Researcher: The target is a JAB domain-containing protein from Bacillaceae.
Target sequence: MQRADTFIMKKEVYLEMINCCRQKLPLEGCGLISGREGFGETLWCLPDSSISQSMFYISQDTLFSVVKQIEKRNEKLTGVFHSHPTTPAYPSSYDIRNNPYSHLAYLIVSFKKSEPDVGIFKIINQKHVSPLKIKVV
Starting binder sequence: QRNFGMLALKFYYKLLSGEISPEDLRAFVDRLVAKYAGRSEEIRRALERLREAVASDSPDALEHIKDAFDAIMRNLSDADMDEVVEDLQRLLQ

The two are predicted to dock like this:
Amino acid sequence: MQRADTFIMKKEVYLEMINCCRQKLPLEGCGLISGREGFGETLWCLPDSSISQSMFYISQDTLFSVVKQIEKRNEKLTGVFHSHPTTPAYPSSYDIRNNPYSHLAYLIVSFKKSEPDVGIFKIINQKHVSPLKIKVV
Amino acid sequence: QRNFGMLALKFYYKLLSGEISPEDLRAFVDRLVAKYAGRSEEIRRALERLREAVASDSPDALEHIKDAFDAIMRNLSDADMDEVVEDLQRLLQ
């Protein structure tokens, strides 16, 4: 059982998350993380509309396809992530208010500094933000 | 609309696991029709097809859900999308 204050993820998944988000710059990247036992074992980099940072669109066929693939692997959703190209690695008021997943790791990849910075949180009841520790294995 | 996508994802998980009763799904679809069918012709057509599919237990209901969510995302203002998000959150609680 994973400790409540720690998110464990594979090193390759962590690096894939960074690369997924870096390739989308200057736009936001986003995606999903799945695994067993609450772990981050598989990364799902989501394609995005390239219209603007304020108008992201992901087709429902794409979202459902990822759900089916996660189920085929006998995994569950364990985390969600997106990037902040120019702001810190902390969820915005909008992110907090609109998070439907109290039990998932909520990951923010920031490119504000030259080295990527990653913040990891639980966002509970769309209001309470608790930082998580990360263990990369 | 990143947050709508995250709610749609939660909806698909609950639908596949059987956590959404047919009665709750029908009531939800009826509310969407009542509130949003008049906002655009694309939304109206997608929601009416969805309501018919849900009412008849059609195997095509999932495709109609995807079409309705896509139509809503394409046609509603940000303010209207906030309202849809609230309706969807209520269903999923």
């Amino acid at each position: 059982m994973q400790r409540a204050d720690t998110f464990i993820m594979k090193k390759e998944v962590y690096l894939e998350m960074i690369n997924c988000c870096r390739q989308k710059l200057p736009l936001e990247g986003c995606g999903l993380i799945s695994g067993r036992e609450g772990f981050g074992e598989t990364l799902w980099c989501l394609p995005d509309s390239s219209i603007s940072q304020s108008m992201f669109y992901i087709s429902q066929d794409t979202l459902f396809s990822v759900v089916k693939q996660i189920e085929k692997r006998n995994e569950k959703l364990t985390g969600v992530f997106h990037s902040h190209p120019t702001t810190p690695a902390y969820p915005s008021s909008y992110d907090i208010r609109n998070n439907p997943y109290s039990h998932l790791a909520y990951l923010i990849v920031s490119f504000k500094k030259s080295e990527p910075d990653v913040g990891i949180f639980k966002i509970i009841n769309q209001k309470h933000v608790s930082p998580l520790k990360i263990k990369v294995v | 609309q990143r947050n709508f996508g995250m709610l749609a994802l939660k909806f698909y998980y609950k639908l596949l696991s059987g956590e959404i009763s047919p009665e709750d799904l029908r009531a939800f679809v009826d509310r969407l029709v009542a509130k949003y069918a008049g906002r655009s012709e694309e939304i109206r057509r997608a929601l009416e097809r969805l309501r018919e599919a849900v009412a008849s237990d059609s195997p095509d209901a999932l495709e109609h859900i995807k079409d309705a969510f896509d139509a809503i995302m394409r046609n509603l203002s940000d303010a209207d999308m906030d309202e849809v998000v609230e309706d969807l959150q209520r269903l999923l609680q």
Every structure and binding effect discussed here is inferred by computation, not observed. The first trial is R2E. R2 lies in the binder's opening loop, forms salt bridges with target E28 and D95, and packs against target H82. In which direction does R2E push binding?

Modeller: Downward, by prediction. E2 has no reliably placed contacts. The likely reason is charge: a negative side chain now faces two target acids that the arginine could pair with. The starting design remains the parent, the best design so far.

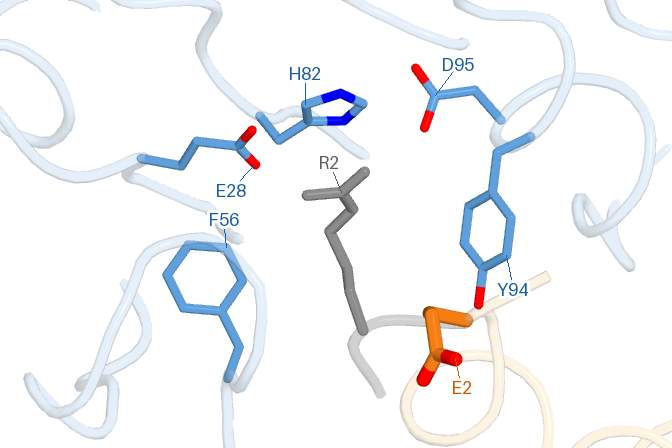
R2E, with the old side chain in gray, the new one in orange and target residues E28, F56, H82, Y94 and D95 in blue. The close-ups each come from a single predicted structure, whose polar contacts are dashed; only those that persist from model to model count as bonds in the text.

Researcher: The next trial is R2Y/Y12F/E63Y/D70G. R2 has the contacts just described. Y12, in helix 1, hydrogen-bonds to target Q60 and packs on Q60 and F64. In helix 4, E63 sits near target D61, a like charge, and D70 hydrogen-bonds to target Y57 and the backbone of Q60. Is the set likely to strengthen binding?

Modeller: No, it probably weakens it. None of the four new residues is placed with confidence, so no contact can be blamed. The set removes the charge of R2 and the hydroxyl of Y12, which may hurt, but the four effects can't be separated. The parent stays.

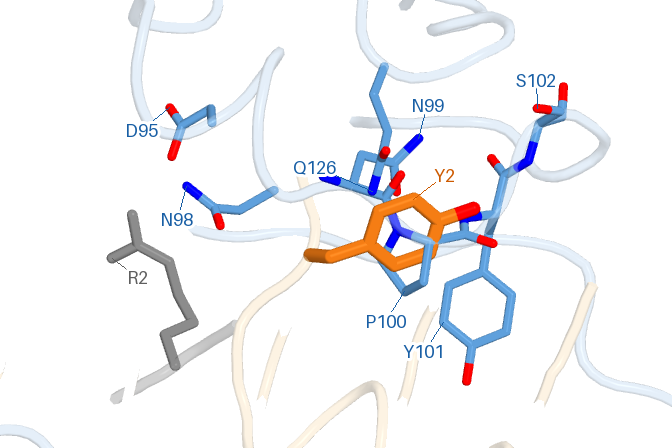
R2Y, drawn with target residues D95, N98, N99, P100, Y101, S102 and Q126.

Researcher: Now D82A, alone. D82 is in helix 5 and has no steady contact with the target. Indicate whether the replacement raises, lowers or preserves binding.

Modeller: It preserves it, as far as the model can tell. A82 has no steady contact either, which fits a position away from the interface. Elsewhere, N3 stops packing on target Y94 and L9 on target V67, with little predicted consequence. The parent is unchanged.

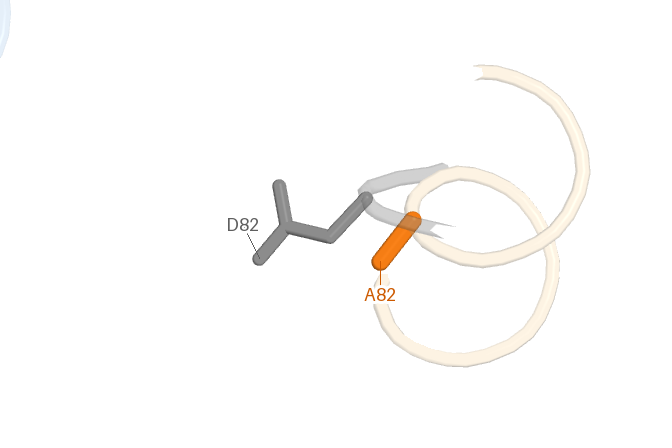
D82A, with no target residue close enough to be drawn.

Researcher: Next is Y13E/L62I. Y13, in helix 1, packs on target V67, E71 and L77. L62, in helix 4, packs on target F64. How does the pair look for binding?

Modeller: Promising: predicted binding improves. E13 gives up that packing and hydrogen-bonds to target Y101, while I62 still packs on F64. Around them, F4 gains Q60, L9 gains Y101 and L16 gains V67, though M6 loses a backbone hydrogen bond to Y101. A polar side chain probably suits Y101's hydroxyl, but the two replacements aren't separated. Both carry forward into the new parent.

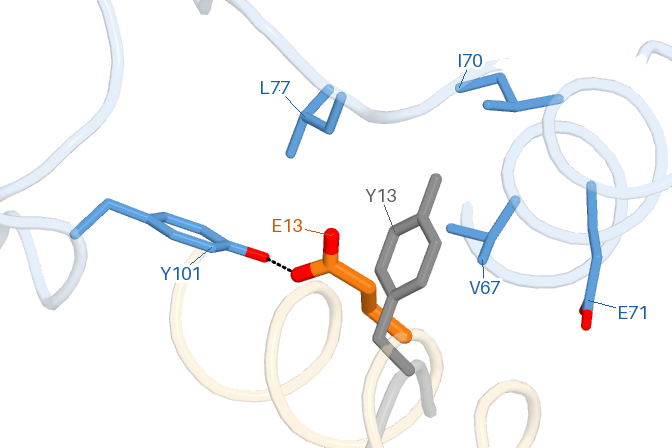
Y13E, drawn with target residues V67, I70, E71, L77 and Y101.

Researcher: In that parent, G5S is tried alone. G5, near the start of helix 1, only grazes target L63. Give a verdict: tighter, looser or same binding?

Modeller: Tighter, by prediction. S5 hydrogen-bonds to the backbone of target F56 and I58 and packs on F56. N3 also regains Y94, with a hydrogen bond as well as packing. The probable gain is polarity: glycine has no side chain with which to reach that backbone. G5S joins the parent.

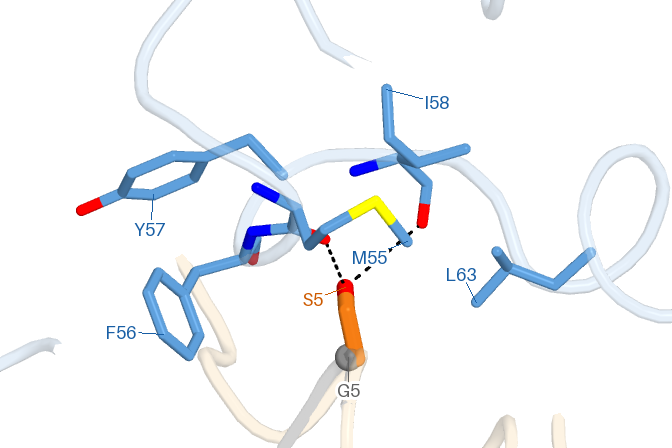
G5S, drawn with target residues M55, F56, Y57, I58 and L63.

Researcher: S5G/E63D then takes position 5 back to glycine. S5 has the backbone hydrogen bonds just described, and E63 packs on target F64 and forms a salt bridge with target K68. In which direction does this push binding?

Modeller: Nowhere, by prediction; it stays put. G5 loses its hydrogen bonds, while D63 keeps both of E63's contacts, as its matching charge would suggest. K66 also picks up packing on target D61. So the benefit of S5 looks less certain than the previous trial implied, though E63D may be masking a loss. The parent keeps S5 and E63.

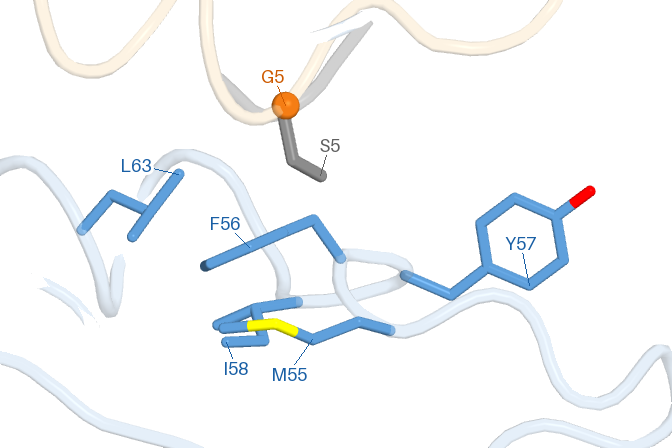
S5G, drawn with target residues M55, F56, Y57, I58 and L63.

Researcher: Next, K10W/S17N, both in helix 1. K10 hydrogen-bonds to the backbone of target P100, packs on P100 and Y101, and makes a backbone hydrogen bond to Y101. S17 makes only slight contact with target E71. Is the pair likely to strengthen binding?

Modeller: No, it probably weakens it. W10 keeps the backbone bond and the packing on Y101 but loses P100. N17 adds only a faint touch on target K76, and N3 loses Y94. Tryptophan's bulk seems a poor exchange for lysine's polar reach, although N17 could share the blame. Neither is kept.

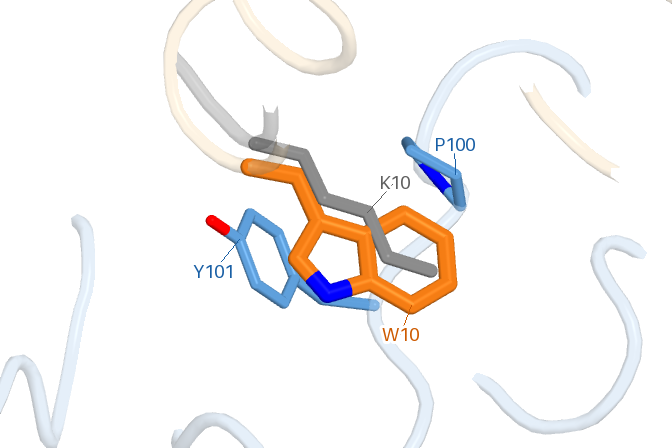
K10W, drawn with target residues P100 and Y101.

Researcher: M6F/Y12I is also in helix 1. M6 packs on target M55, F56, V80, P100 and Y101; Y12 hydrogen-bonds to target Q60 and packs on Q60 and F64. Does the pair raise, lower or preserve binding?

Modeller: It lowers it, and the predicted loss is large. The whole pose shifts. F6 turns to target L32, L46 and L63, while I12 keeps only F64. Isoleucine can't replace tyrosine's hydrogen bond, which may contribute, but M6F could matter as much. The parent stands.

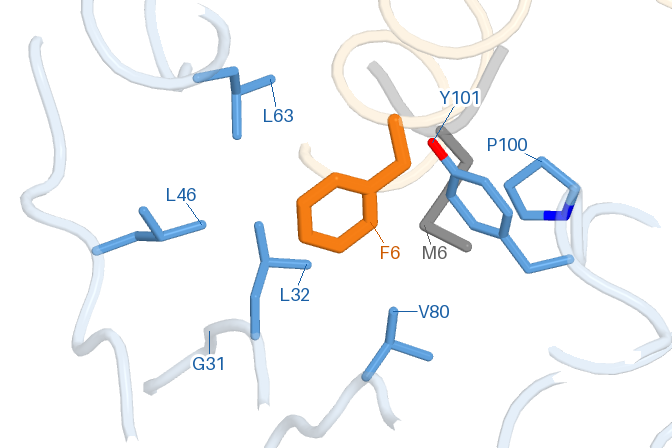
M6F, drawn with target residues G31, L32, L46, L63, V80, P100 and Y101.

Researcher: Now L16F/K66H. L16, in helix 1, packs on target F64, V67 and K68. K66, in helix 4, forms a salt bridge with target D61 and packs on F64. How does the pair look?

Modeller: Promising, with better predicted binding. F16 keeps all three contacts and adds target E71. H66 trades the salt bridge for a hydrogen bond to D61 and packs on Q60, D61 and F64. Larger, flatter side chains probably cover more of this surface, though the pair isn't split. Both enter the parent.

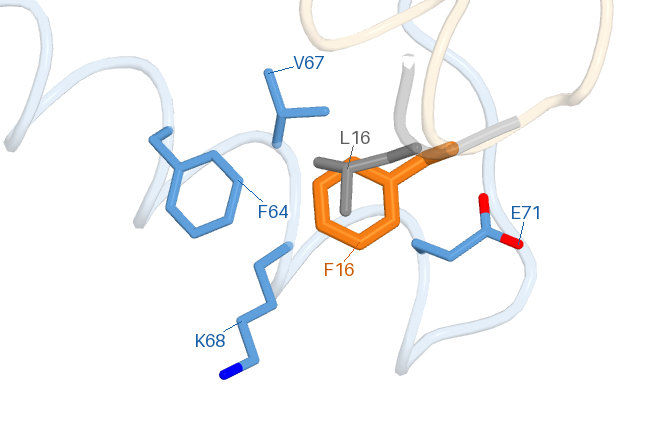
L16F, drawn with target residues F64, V67, K68 and E71.

Researcher: S17Q/I20L follows. S17 only brushes target K76, and I20, in the loop after helix 1, has no steady contact. Verdict: tighter, looser or same?

Modeller: Tighter, the model suggests. Yet Q17 makes only light contact with target E71 and K76, and L20 still touches nothing steadily. M73 gains packing on target Q60, while Y12 loses packing on Q60 and L63. These contacts don't explain the gain. Both replacements are carried forward.

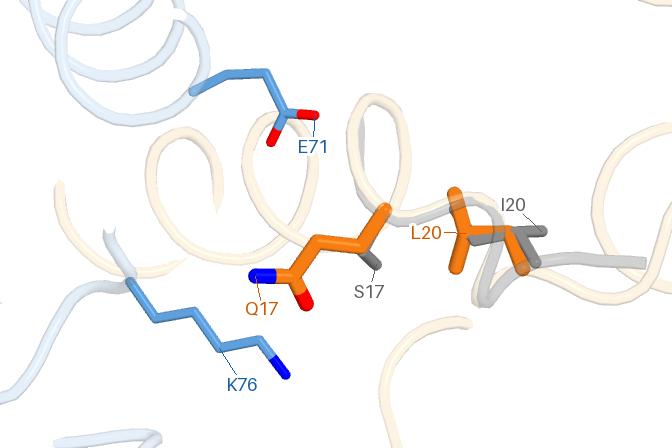
S17Q/I20L, drawn with target residues E71 and K76.

Researcher: The next trial is N3Q/L9F. N3, in the opening loop, hydrogen-bonds to the backbone of target F56, makes a backbone hydrogen bond to N98, and packs on both. L9, in helix 1, packs on target L32, L77 and Y101. Which direction is this?

Modeller: Downward, and steeply, by prediction. Q3 keeps only packing on N98. F9 gains L63 and V67 but loses Y101, and S5 loses its contacts with F56. Glutamine's extra length may not fit where asparagine does, but L9F may be equally responsible. The parent is unchanged.

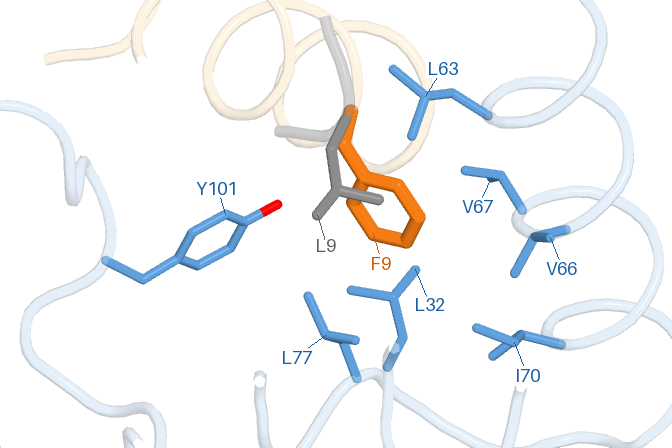
L9F, drawn with target residues L32, L63, V66, V67, I70, L77 and Y101.

Researcher: H64N is tried alone. H64 is in helix 4, without steady target contact. Is it likely to strengthen binding?

Modeller: No, it's probably neutral. N64 makes no steady contact either, so little change is unsurprising. N3 loses its packing on target F56. H64 stays in the parent.

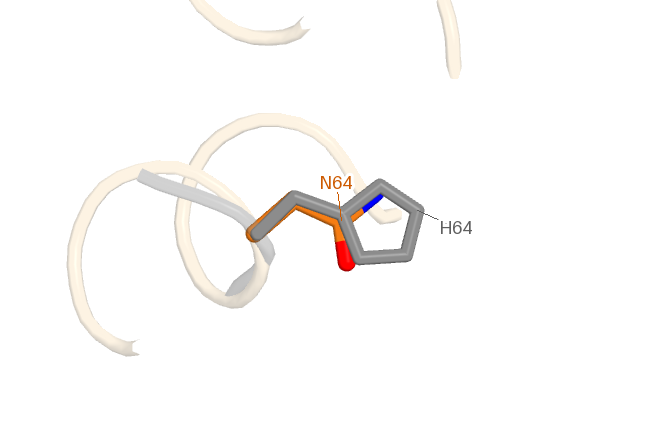
H64N, with no target residue close enough to be drawn.

Researcher: E63K/D70E, both in helix 4, comes next. E63 packs on target F64 and forms a salt bridge with K68. D70 packs on target Q60, with the like charge of D61 close by. Does this raise, lower or preserve binding?

Modeller: It preserves it, by prediction. K63 keeps F64 but loses the salt bridge, since lysine can't pair with another lysine. E70 behaves much as D70 does. Y12 regains packing on Q60 and L63, which may offset the loss. The parent stays.

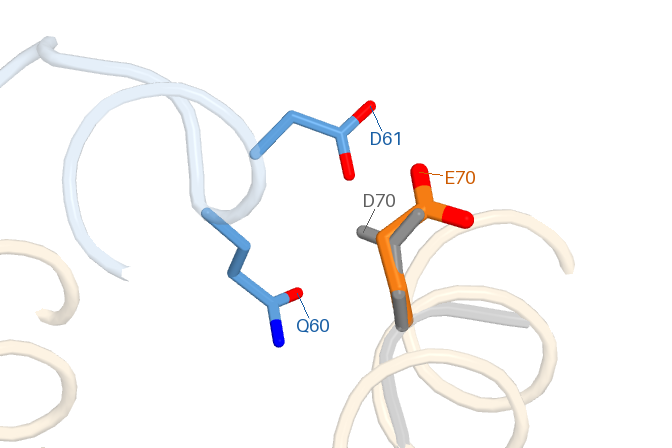
D70E, drawn with target residues Q60 and D61.

Researcher: Now E13Q/D67N/V84A/Q89F. E13 packs on target L77 and hydrogen-bonds to Y101. D67, in helix 4, and V84, in helix 5, have no steady contact; Q89, also in helix 5, just reaches target Q126. How does the set look?

Modeller: Promising: predicted binding improves. Q13 keeps the hydrogen bond and packs on Y101 instead of L77. F89 packs on Q126, while N67 and A84 remain without steady contact. N3 regains its hydrogen bond to Y94. Phenylalanine's larger surface may help at position 89, but no single replacement can be credited. All four join the parent.

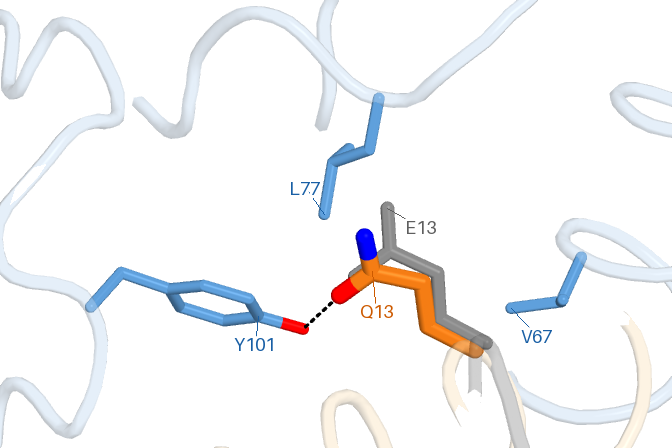
E13Q, drawn with target residues V67, L77 and Y101.

Researcher: Q1E/D70L is next. Q1, in the opening loop, lightly touches target Y94 and N98. D70 still packs on Q60 near D61. Tighter, looser or same?

Modeller: Same, by prediction. L70 keeps Q60 and removes the like charge near D61, and R74 gains a salt bridge with D61. Against that, N3 loses its bond to Y94, Q13 its packing on Y101 and F89 its packing on Q126. These changes may cancel out. The parent keeps Q1 and D70.

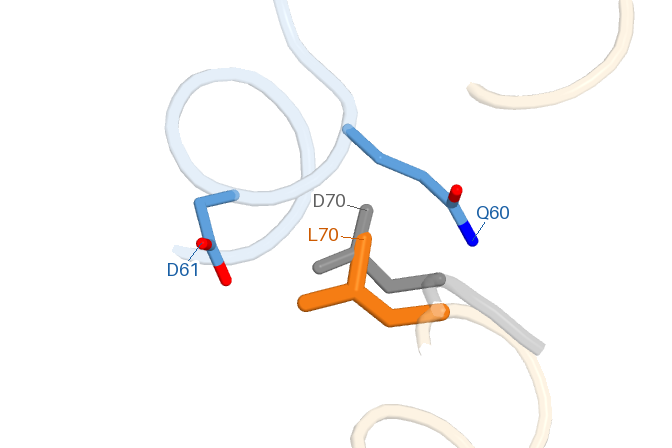
D70L, drawn with target residues Q60 and D61.

Researcher: E63Q/M73E stays in helix 4. E63 has the F64 and K68 contacts described before, and M73 packs on target Q60. In which direction does the pair push binding?

Modeller: Downward, with a large predicted loss. Neither new residue is placed reliably. Since E63K with D70E is about neutral, losing the K68 salt bridge seems an unlikely sole cause. Putting a charge in place of greasy M73 is a plausible culprit, but unproven. The parent remains.

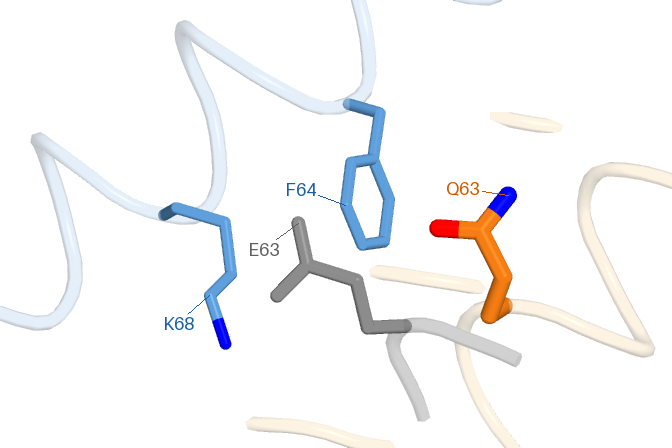
E63Q, drawn with target residues F64 and K68.

Researcher: Then S5W/Q13I/E63S/H66G. S5 hydrogen-bonds to the backbone of target I58, Q13 bonds to and packs on Y101, E63 contacts F64 and K68, and H66 packs on Q60, D61 and F64 and hydrogen-bonds to D61. Is the set likely to strengthen binding?

Modeller: No, it probably weakens it severely. The pose shifts. W5 packs widely, including on target L32, F56 and V80, but I13 reaches only V67, S63 and G66 barely meet Q60, and N3 loses its hydrogen bonds. Lost polar partners probably outweigh the tryptophan's added contact, though the four aren't separated. None is kept.

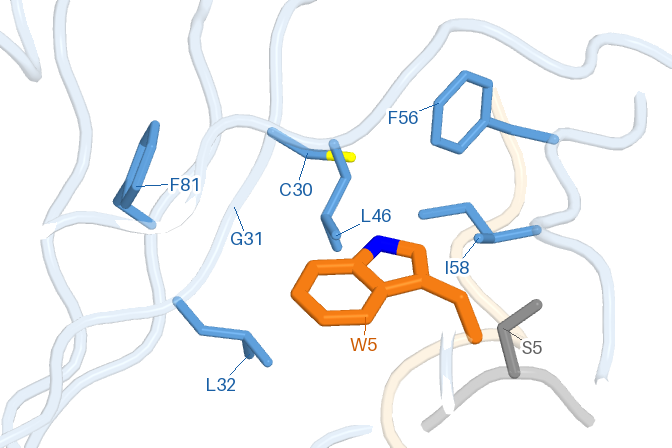
S5W, drawn with target residues C30, G31, L32, L46, F56, I58 and F81.

Researcher: Which design is the overall best?

Modeller: The parent set by E13Q/D67N/V84A/Q89F, predicted to bind far better than the start.
Final binder sequence: QRNFSMLALKFYQKLFQGELSPEDLRAFVDRLVAKYAGRSEEIRRALERLREAVASDSPDAIEHIHNAFDAIMRNLSDADMDEAVEDLFRLLQ

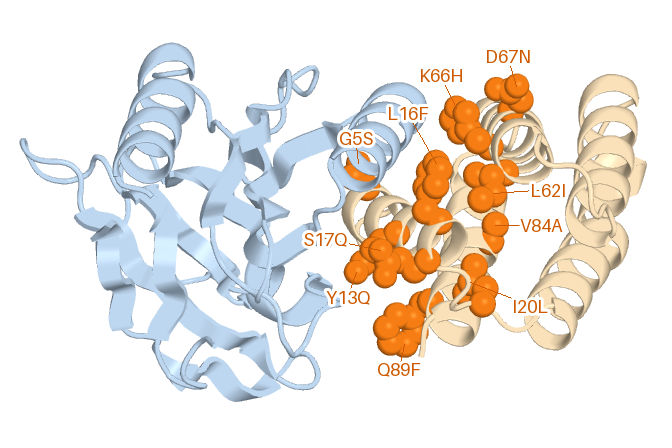
The whole final complex, with the target in pale blue, the binder in pale orange and the changed side chains as orange spheres.

Researcher: What does this target want from a binder?

Modeller: The predictions favor helix 1 as the main contact surface, supported by the opening loop and helix 4. N3 suits a compact polar residue that can bond to F56 and N98. M6 and L9 favor medium-sized greasy side chains; phenylalanine appears at each only in a trial with a large loss, never alone. K10 suits a long polar chain reaching P100, and Y12 an aromatic with a hydroxyl for Q60. Position 13 favors a polar residue facing Y101, and position 16 a broad aromatic over F64 and V67.

In helix 4, I62 and M73 suit greasy side chains, while H66 suits one that can both pack and bond to D61. Positions 63 and 70 look tolerant, since several replacements there are neutral. Serine at position 5 is only a mild preference, because glycine does about as well when paired with E63D.

What to avoid is a negative charge at position 2, the one clear loss from a single replacement, although R2 has no steady contact in the final model. Bulky tryptophan at positions 5 or 10 and a charge at position 73 also look unwise, with less certainty, because each comes with other replacements.